The target is bacterioferritin, a bacterial iron-storage protein.

Target sequence: MTEQNTNEIIATLNELLGVYWAASAQHQAHVKLLSSWGLVGLSADMKARTEDEPETISELSDRLLDLGGRPDIVFPEVHIGTTLREVLDNDMELQRNASEALNEIAERMGRAHDATTRRLIEQILSDEEQHLYWLQSEIELLEKLGEQLYTAARLNPAAN

Starting minibinder: SNLSEEELNKLLDEYYEFAMKYYKEEALEAEDIEEPKNMLKPILKLLEKLIKGHGIEEKEELKEKSKEVKEKIKEKIEEVEKR

Co-folded model of the target and the binder:
């Protein structure tokens, strides 16, 4: 790896860190809003899918430091919904954009011959895709069943 | 929020009626649609969350009805999938 390639990877990881900090803030705000609206089951499901984000941030930070970089975080805008539909839509947009960006980043890491970073990005992408599929399913159910029927099933945590 | 047994009974009926609406669309109108959406499975999954989340299986007056509603929807899923 060249010094210029390493600096580009460091810049990419720093941008991703900012995105993940903002995403974590958005998700945890939504977790609390859903709970405050009485949608405790949905809130619990969202919390379970997002509570590992600090570990993801830690792994990205560790890789950044291993490459000789330093944290240089720019915090992007957070989008808090005011309704159930906006909460799900704003998270859906966030997850779709993250999945697209992570796919592109994984390709760039391969071209830069950074297999270690690529492996980390691919692991993160897999988790983001599972979150995205969950949001797609919930939004479709909300649209098709209507809010009344949908929310009745989401008031209490599901027992699996 | 805890729903009354009467409210839960109505919700079981509403989930069944909603499932049957999509069964009619998927079974009776499928020839007009190249690949119709199968909403019956997502509806069944959400019904199962309703049943578990409100403890319906522990409620004497509702547990048999909830089993019947689930089985009827499962039978319709199998019927649609055989076509």
């Amino acid at each position: 790896m060249t010094e210029q390639n390493t600096n580009e990877i460091i810049a990419t990881l720093n941008e991703l860190l900012g995105v993940y900090w903002a995403a974590s803030a958005q998700h945890q705000a939504h977790v609390k809003l859903l709970s405050s609206w009485g949608l405790v089951g949905l809130s619990a499901d969202m919390k379970a899918r997002t509570e590992d984000e600090p570990e993801t941030i830690s792994e990205l930070s560790d890789r950044l430091l291993d490459l000789g970089g330093r944290p240089d975080i720019v915090f992007p805008e957070v989008h808090i919904g005011t309704t159930l539909r906006e909460v799900l839509d704003n998270d859906m947009e966030l997850q779709r954009n993250a999945s697209e960006a992570l796919n592109e980043i994984a390709e760039r890491m391969g071209r830069a011959h950074d297999a270690t970073t690529r492996r980390l990005i691919e692991q993160i992408l897999s988790d983001e895709e599972q979150h995205l599929y969950w949001l797609q399913s919930e939004i479709e159910l909300l649209e098709k069943l209507g809010e009344q029927l949908y929310t009745a099933a989401r008031l209490n945590p599901a027992a699996n | 929020s805890n729903l009354s047994e009467e409210e839960l009974n109505k919700l079981l009926d509403e989930y069944y009626e909603f499932a049957m609406k999509y069964y009619k669309e998927e079974a009776l109108e499928a020839e007009d649609i190249e690949e119709p959406k199968n909403m019956l499975k997502p509806i069944l999954k959400l019904l199962e969350k309703l049943i578990k989340g409100h403890g319906i299986e522990e409620k004497e007056e509702l547990k048999e009805k909830s089993k019947e509603v689930k089985e009827k929807i499962k039978e319709k899923i199998e019927e649609v999938e055989k076509r």

The site lies near the target's C-terminus, where a helical stretch presents nonpolar L141, L145, L149, A152 and A153 among charged E140, K144 and R154, then runs into a loop. Binder helices 1 and 2 face it. Nothing here is measured: structures and effects on binding are all model predictions.

Each variant is made from the template, the best design so far, and compared with it. Changes are always in the binder, and residues numbered above 100 are always the target's.

Binder Y15, in helix 1, rests against L145 and L149 and hydrogen-bonds to the L149 backbone. Is binding up, down or flat after Y15->Q?

Prediction: Far down. No reliable bound structure emerges. Glutamine probably cannot replace a ring that both covers the leucines and holds a hydroxyl near the backbone.

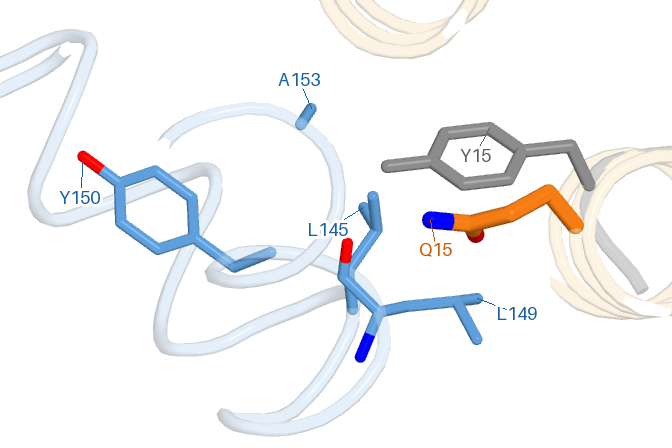
Y15->Q overlaid on the template's pose, with the old side chain gray, the new one orange, and target L145, L149, Y150 and A153 blue. In every panel, a dashed line is a polar contact in that particular model; only those that persist from model to model count as bonds in the text.

In helix 2, L46 touches L141, Y150 and A153. Where does L46->F land relative to the template?

Prediction: Below it. The binder's placement becomes uncertain, perhaps because the rigid ring crowds this spot.

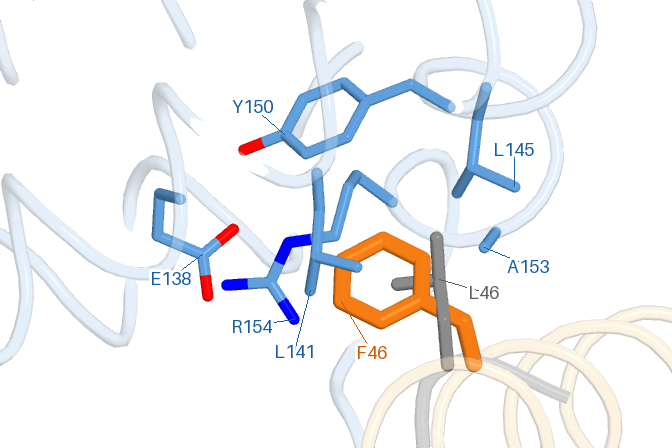
L46->F beside target L141, Y150 and A153.

L12 (helix 1) and K41 (helix 2) make no lasting contact, L46 meets L141, Y150 and A153, and K49 sits near the like-charged R154. What does L12->I/K41->I/L46->S/K49->E do to affinity?

Prediction: Lowers it sharply. Glutamate might seem to suit R154, but there is no dependable complex to inspect, and no single change can be blamed.

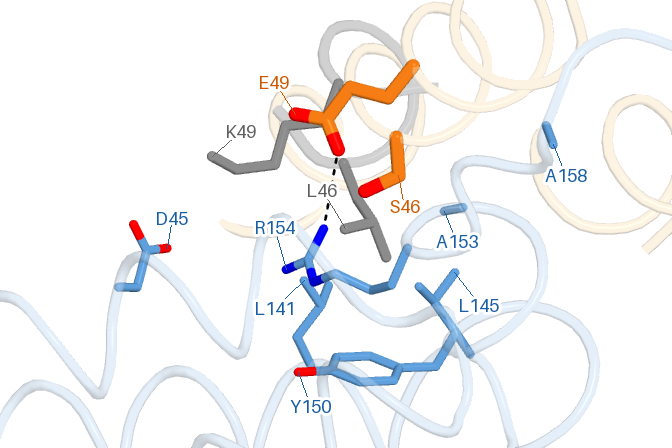
L46->S/K49->E beside target D45, L141 and R154.

On helix 1, L11 touches A152 and E14 touches L149. On helix 2, I43 grazes L141 and L145, and K49 neighbours R154. Does L11->V/E14->I/I43->M/K49->M favour binding or disfavour it?

Prediction: Strongly disfavours it. The binder finds no convincing position. Beta-branched valine and isoleucine may weaken helix 1, though their effects are not isolated.

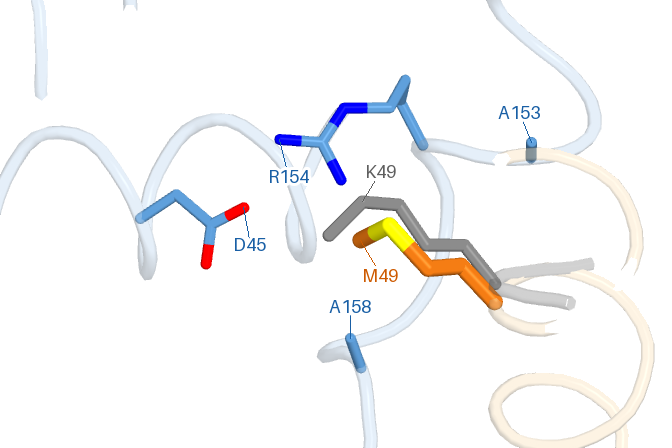
K49->M overlaid on the template's pose, near target D45, A153 and R154.

Y15 and L46 cover the target's leucines, while further along helix 2, L50 touches A152 and A153 and H54 hydrogen-bonds to the A152 backbone. Would Y15->W/L46->V/L50->S/H54->L disrupt binding?

Prediction: Yes, severely. No trustworthy complex results, plausibly because both backbone hydrogen bonds and the packing around them are disturbed at once.

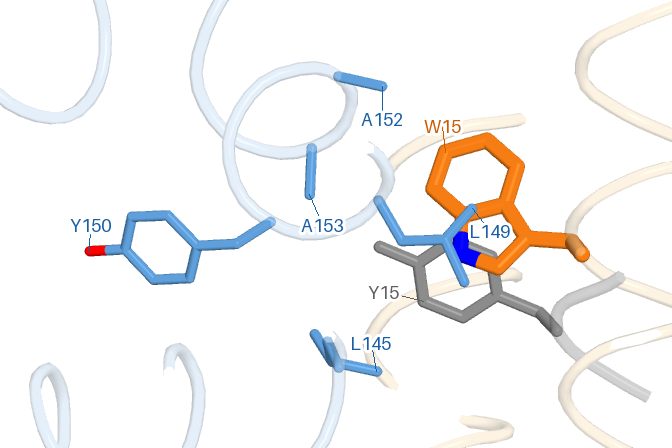
Y15->W beside target L145, L149 and A152.

L46 still lies against L141, Y150 and A153. Is binding up, down or flat after L46->S alone?

Prediction: Far up, and this variant becomes the template. S46 hydrogen-bonds to R154, and binder E26 gains a salt bridge with K144. A small polar group beside the arginine may let the helices settle better than leucine or phenylalanine does. The earlier loss involving S46 therefore seems to depend on its companion changes.

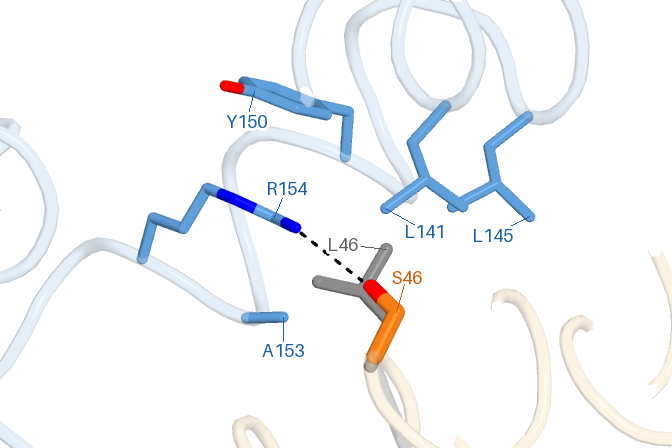
L46->S beside target L141, Y150, A153 and R154.

I43 only brushes L141 and L145. Where does I43->M land relative to the template?

Prediction: Below it. M43 packs against L141 and K144, and binder L11, F18 and Y22 gain contacts, but Y15 loses its backbone hydrogen bond and F18 leaves K144. The longer side chain seems to shift the interface, costing more than the added packing returns.

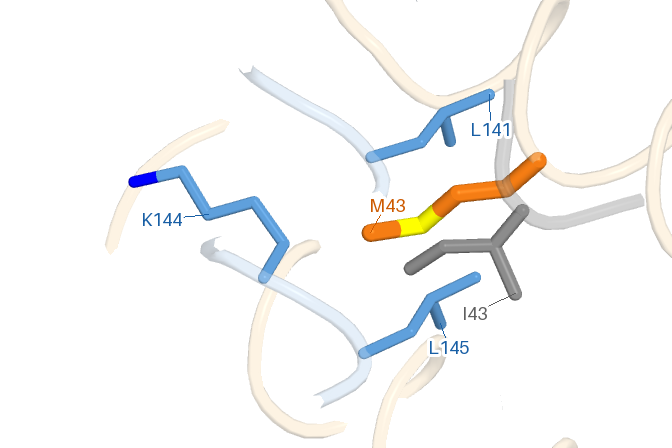
I43->M beside target L141, K144 and L145.

I43 skims the same leucines, and L50 covers A152 and A153. What does I43->W/L50->F do to affinity?

Prediction: Lowers it greatly. The bound arrangement is unresolved. Either aromatic ring could be too bulky for the space between binder and target.

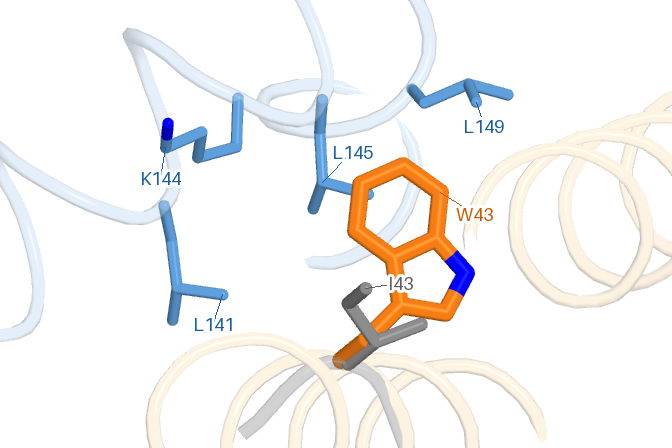
I43->W overlaid on the template's pose, near target L141, K144 and L145.

Y15 bonds to the L149 backbone. In helix 2, M39 touches E140, L141 and K144, the G53 backbone bonds to N156, and H54 bonds to the A152 backbone and touches L155. Does Y15->F/M39->A/G53->S/H54->N favour binding or disfavour it?

Prediction: Heavily disfavours it. The binder cannot be placed with confidence. Removing the tyrosine hydroxyl and most of the methionine side chain while altering two other hydrogen-bonding residues probably loosens too many anchors.

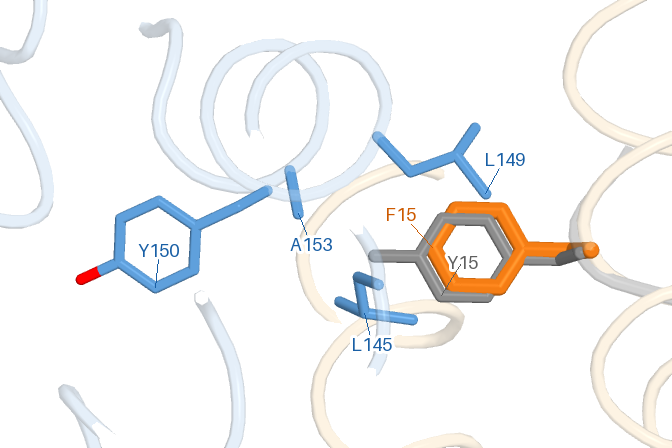
Y15->F beside target L145, L149 and Y150.

L3, in the binder's opening loop, touches L155. In helix 1, F18 meets K144 and L145, while Y23 has no stable partner. P42, in helix 2, touches L141. Would L3->F/F18->K/Y23->F/P42->A disrupt binding?

Prediction: No, it enhances binding, and all four changes enter the template. F3 reaches both A152 and L155, K18 lies along L145 and L149, and binder Y22 meets K144. F23 stays unengaged and A42 only grazes L141. Wider coverage by F3 or removal of a helix-straining proline could explain the gain.

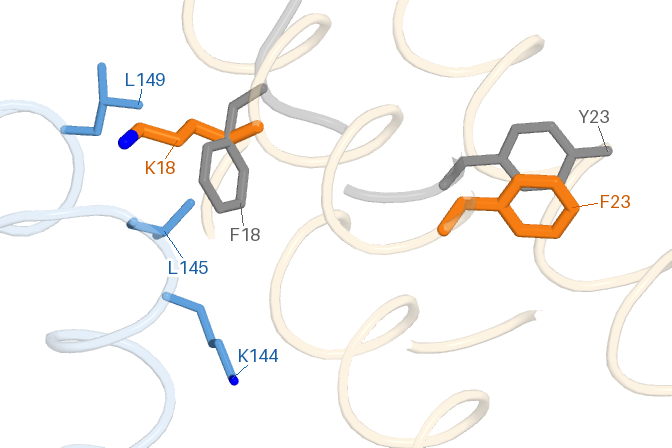
F18->K/Y23->F with target K144, L145 and L149.

Y15 and K18 both touch L145 and L149, and A42 grazes L141. Y15 and H54 bond to the target backbone. Is binding up, down or flat after Y15->F/K18->F/A42->K/H54->N?

Prediction: Down. F18 meets K144 and L145, and K42 forms a salt bridge with E140, although the E26 bridge goes. F15 keeps only its L149 packing, and N54 bonds to N156 instead of A152. Losing the backbone bonds may outweigh the gains.

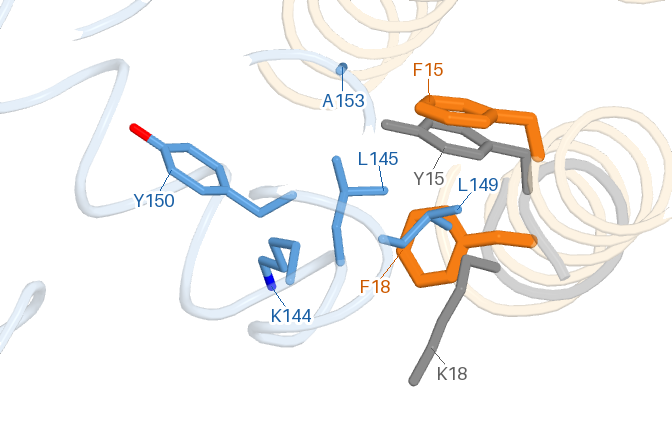
Y15->F/K18->F beside target K144, L145 and L149.

In the opening loop, S1 has no regular partner, N2 brushes L155 and N156, and F3 covers A152 and L155. Y22, in helix 1, touches K144. Where does S1->A/N2->L/F3->Y/Y22->N land relative to the template?

Prediction: Below it. A1 stays free, L2 rests on L155 and Y3 keeps the ring's contacts, but N22 loses K144. That loss, or a hydroxyl near nonpolar surface, may be responsible.

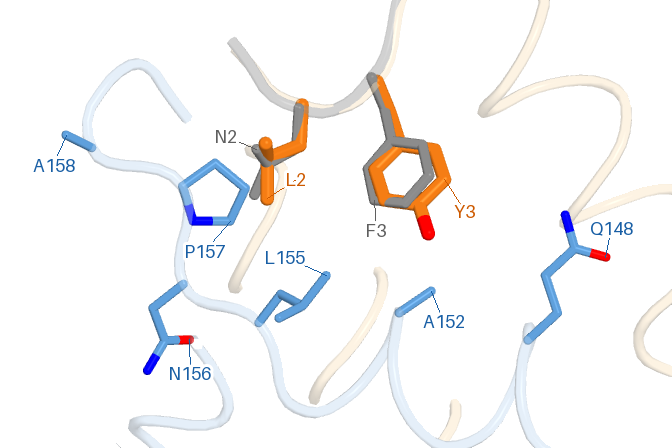
N2->L/F3->Y beside target A152, L155 and N156.

F3 and L11 share A152, Y15 holds L145 and L149, and K49 lies on A153 near R154. What does F3->Y/L11->Y/Y15->T/K49->S do to affinity?

Prediction: Lowers it. Y3 retains its partners, Y11 adds packing and a hydrogen bond to Q148, and binder K18 bonds to the L145 backbone. Yet T15 scarcely reaches L149, or S49 A153. The additions apparently cannot make up for the shortened side chains.

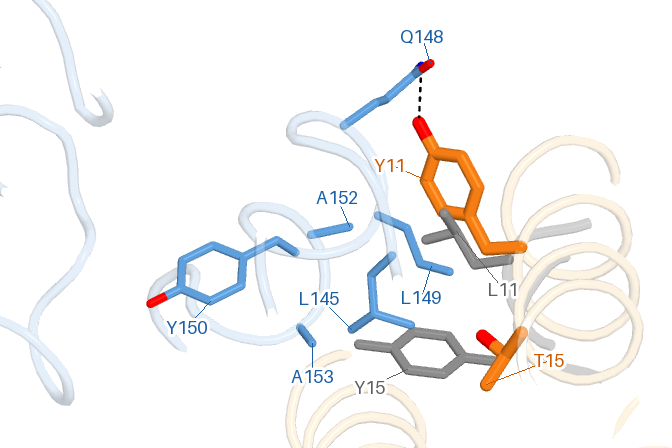
L11->Y/Y15->T beside target L145, Q148, L149 and A152.

K18 lies along L145 and L149, and A42 hardly reaches L141. Does K18->F/A42->K favour binding or disfavour it?

Prediction: Favours it, and both changes are kept. F18 covers K144 and L145, while K42 touches S137 and L141 and pairs with E140. Binder N2 engages L155 and N156. These gains seem to outweigh Y22 and E26 leaving K144, I43 leaving L145, and binder E35 approaching the like-charged E140. Lysine plausibly suits position 42 by offering a nonpolar stem and a positive tip. The same pair lost when joined by Y15->F/H54->N, which implicates one or both of those changes.

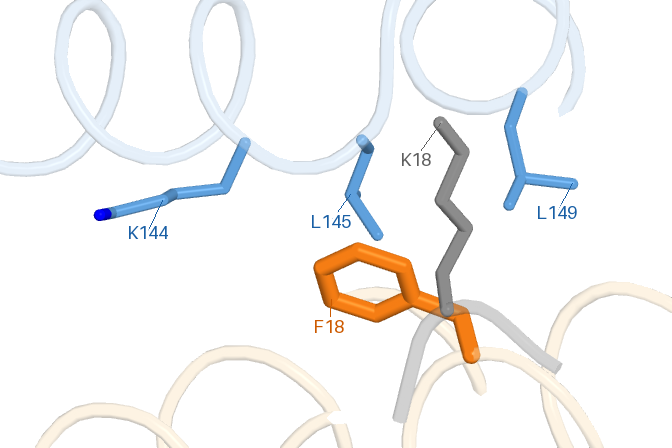
K18->F beside target K144, L145 and L149.

F3 touches A152 and L155, E14 touches L149, L50 covers A152 and A153, and K52, in helix 2, meets A158. Would F3->I/E14->D/L50->Y/K52->R disrupt binding?

Prediction: Yes, badly. No credible complex remains to explain why. As with L50->F, a ring may crowd the target's alanines, but position 50 is never changed alone.

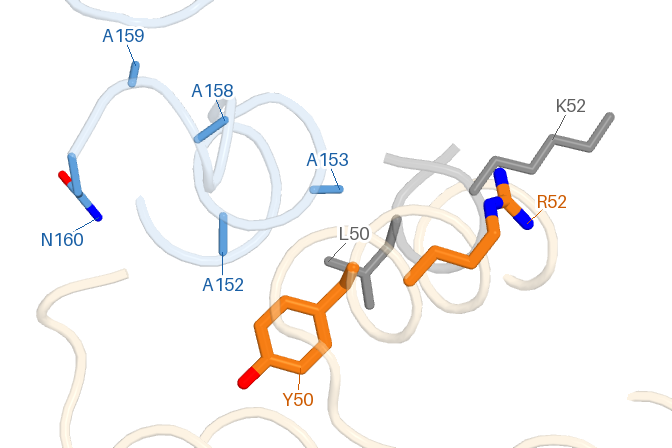
L50->Y/K52->R beside target A152, A153 and A158.

The best design overall carries L3->F/Y23->F/P42->K/L46->S. Its interface is modelled confidently, and its predicted binding is far better than the start's.

Final sequence: SNFSEEELNKLLDEYYEFAMKYFKEEALEAEDIEEPKNMLKKILKSLEKLIKGHGIEEKEELKEKSKEVKEKIKEKIEEVEKR

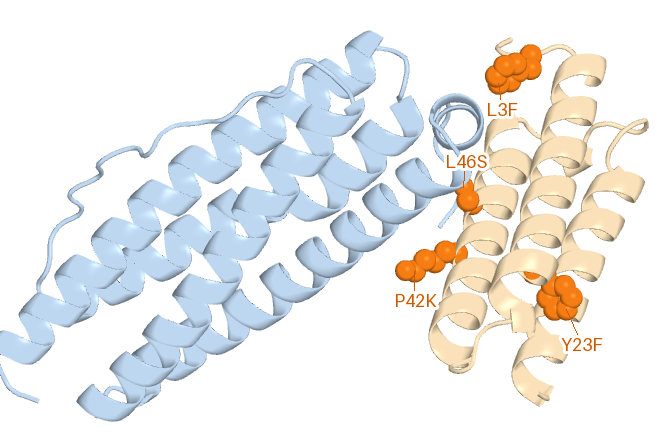
The final complex, with the target pale blue, the binder pale orange, and side chains that differ from the start as orange spheres.

The predictions favour a binder that covers the target's leucines and alanines and fastens their edges with polar contacts. The clearest evidence supports a small polar serine at binder position 46, bonding to R154, and tyrosine at 15, combining packing with a bond to the L149 backbone. Grouped changes give less direct support to F3 over A152 and L155, F18 over K144 and L145, K42 beside E140, L50 on the alanines, and H54 at the A152 backbone. L11, E14 and M39 add packing, and K49 pairs with target D45 in the final model.

The predictions argue against a ring at 46, a longer side chain at 43 and a shorter one at 15, and more tentatively against rings at 50. They also discourage buying extra contacts at the cost of hydrogen bonds to the target's backbone.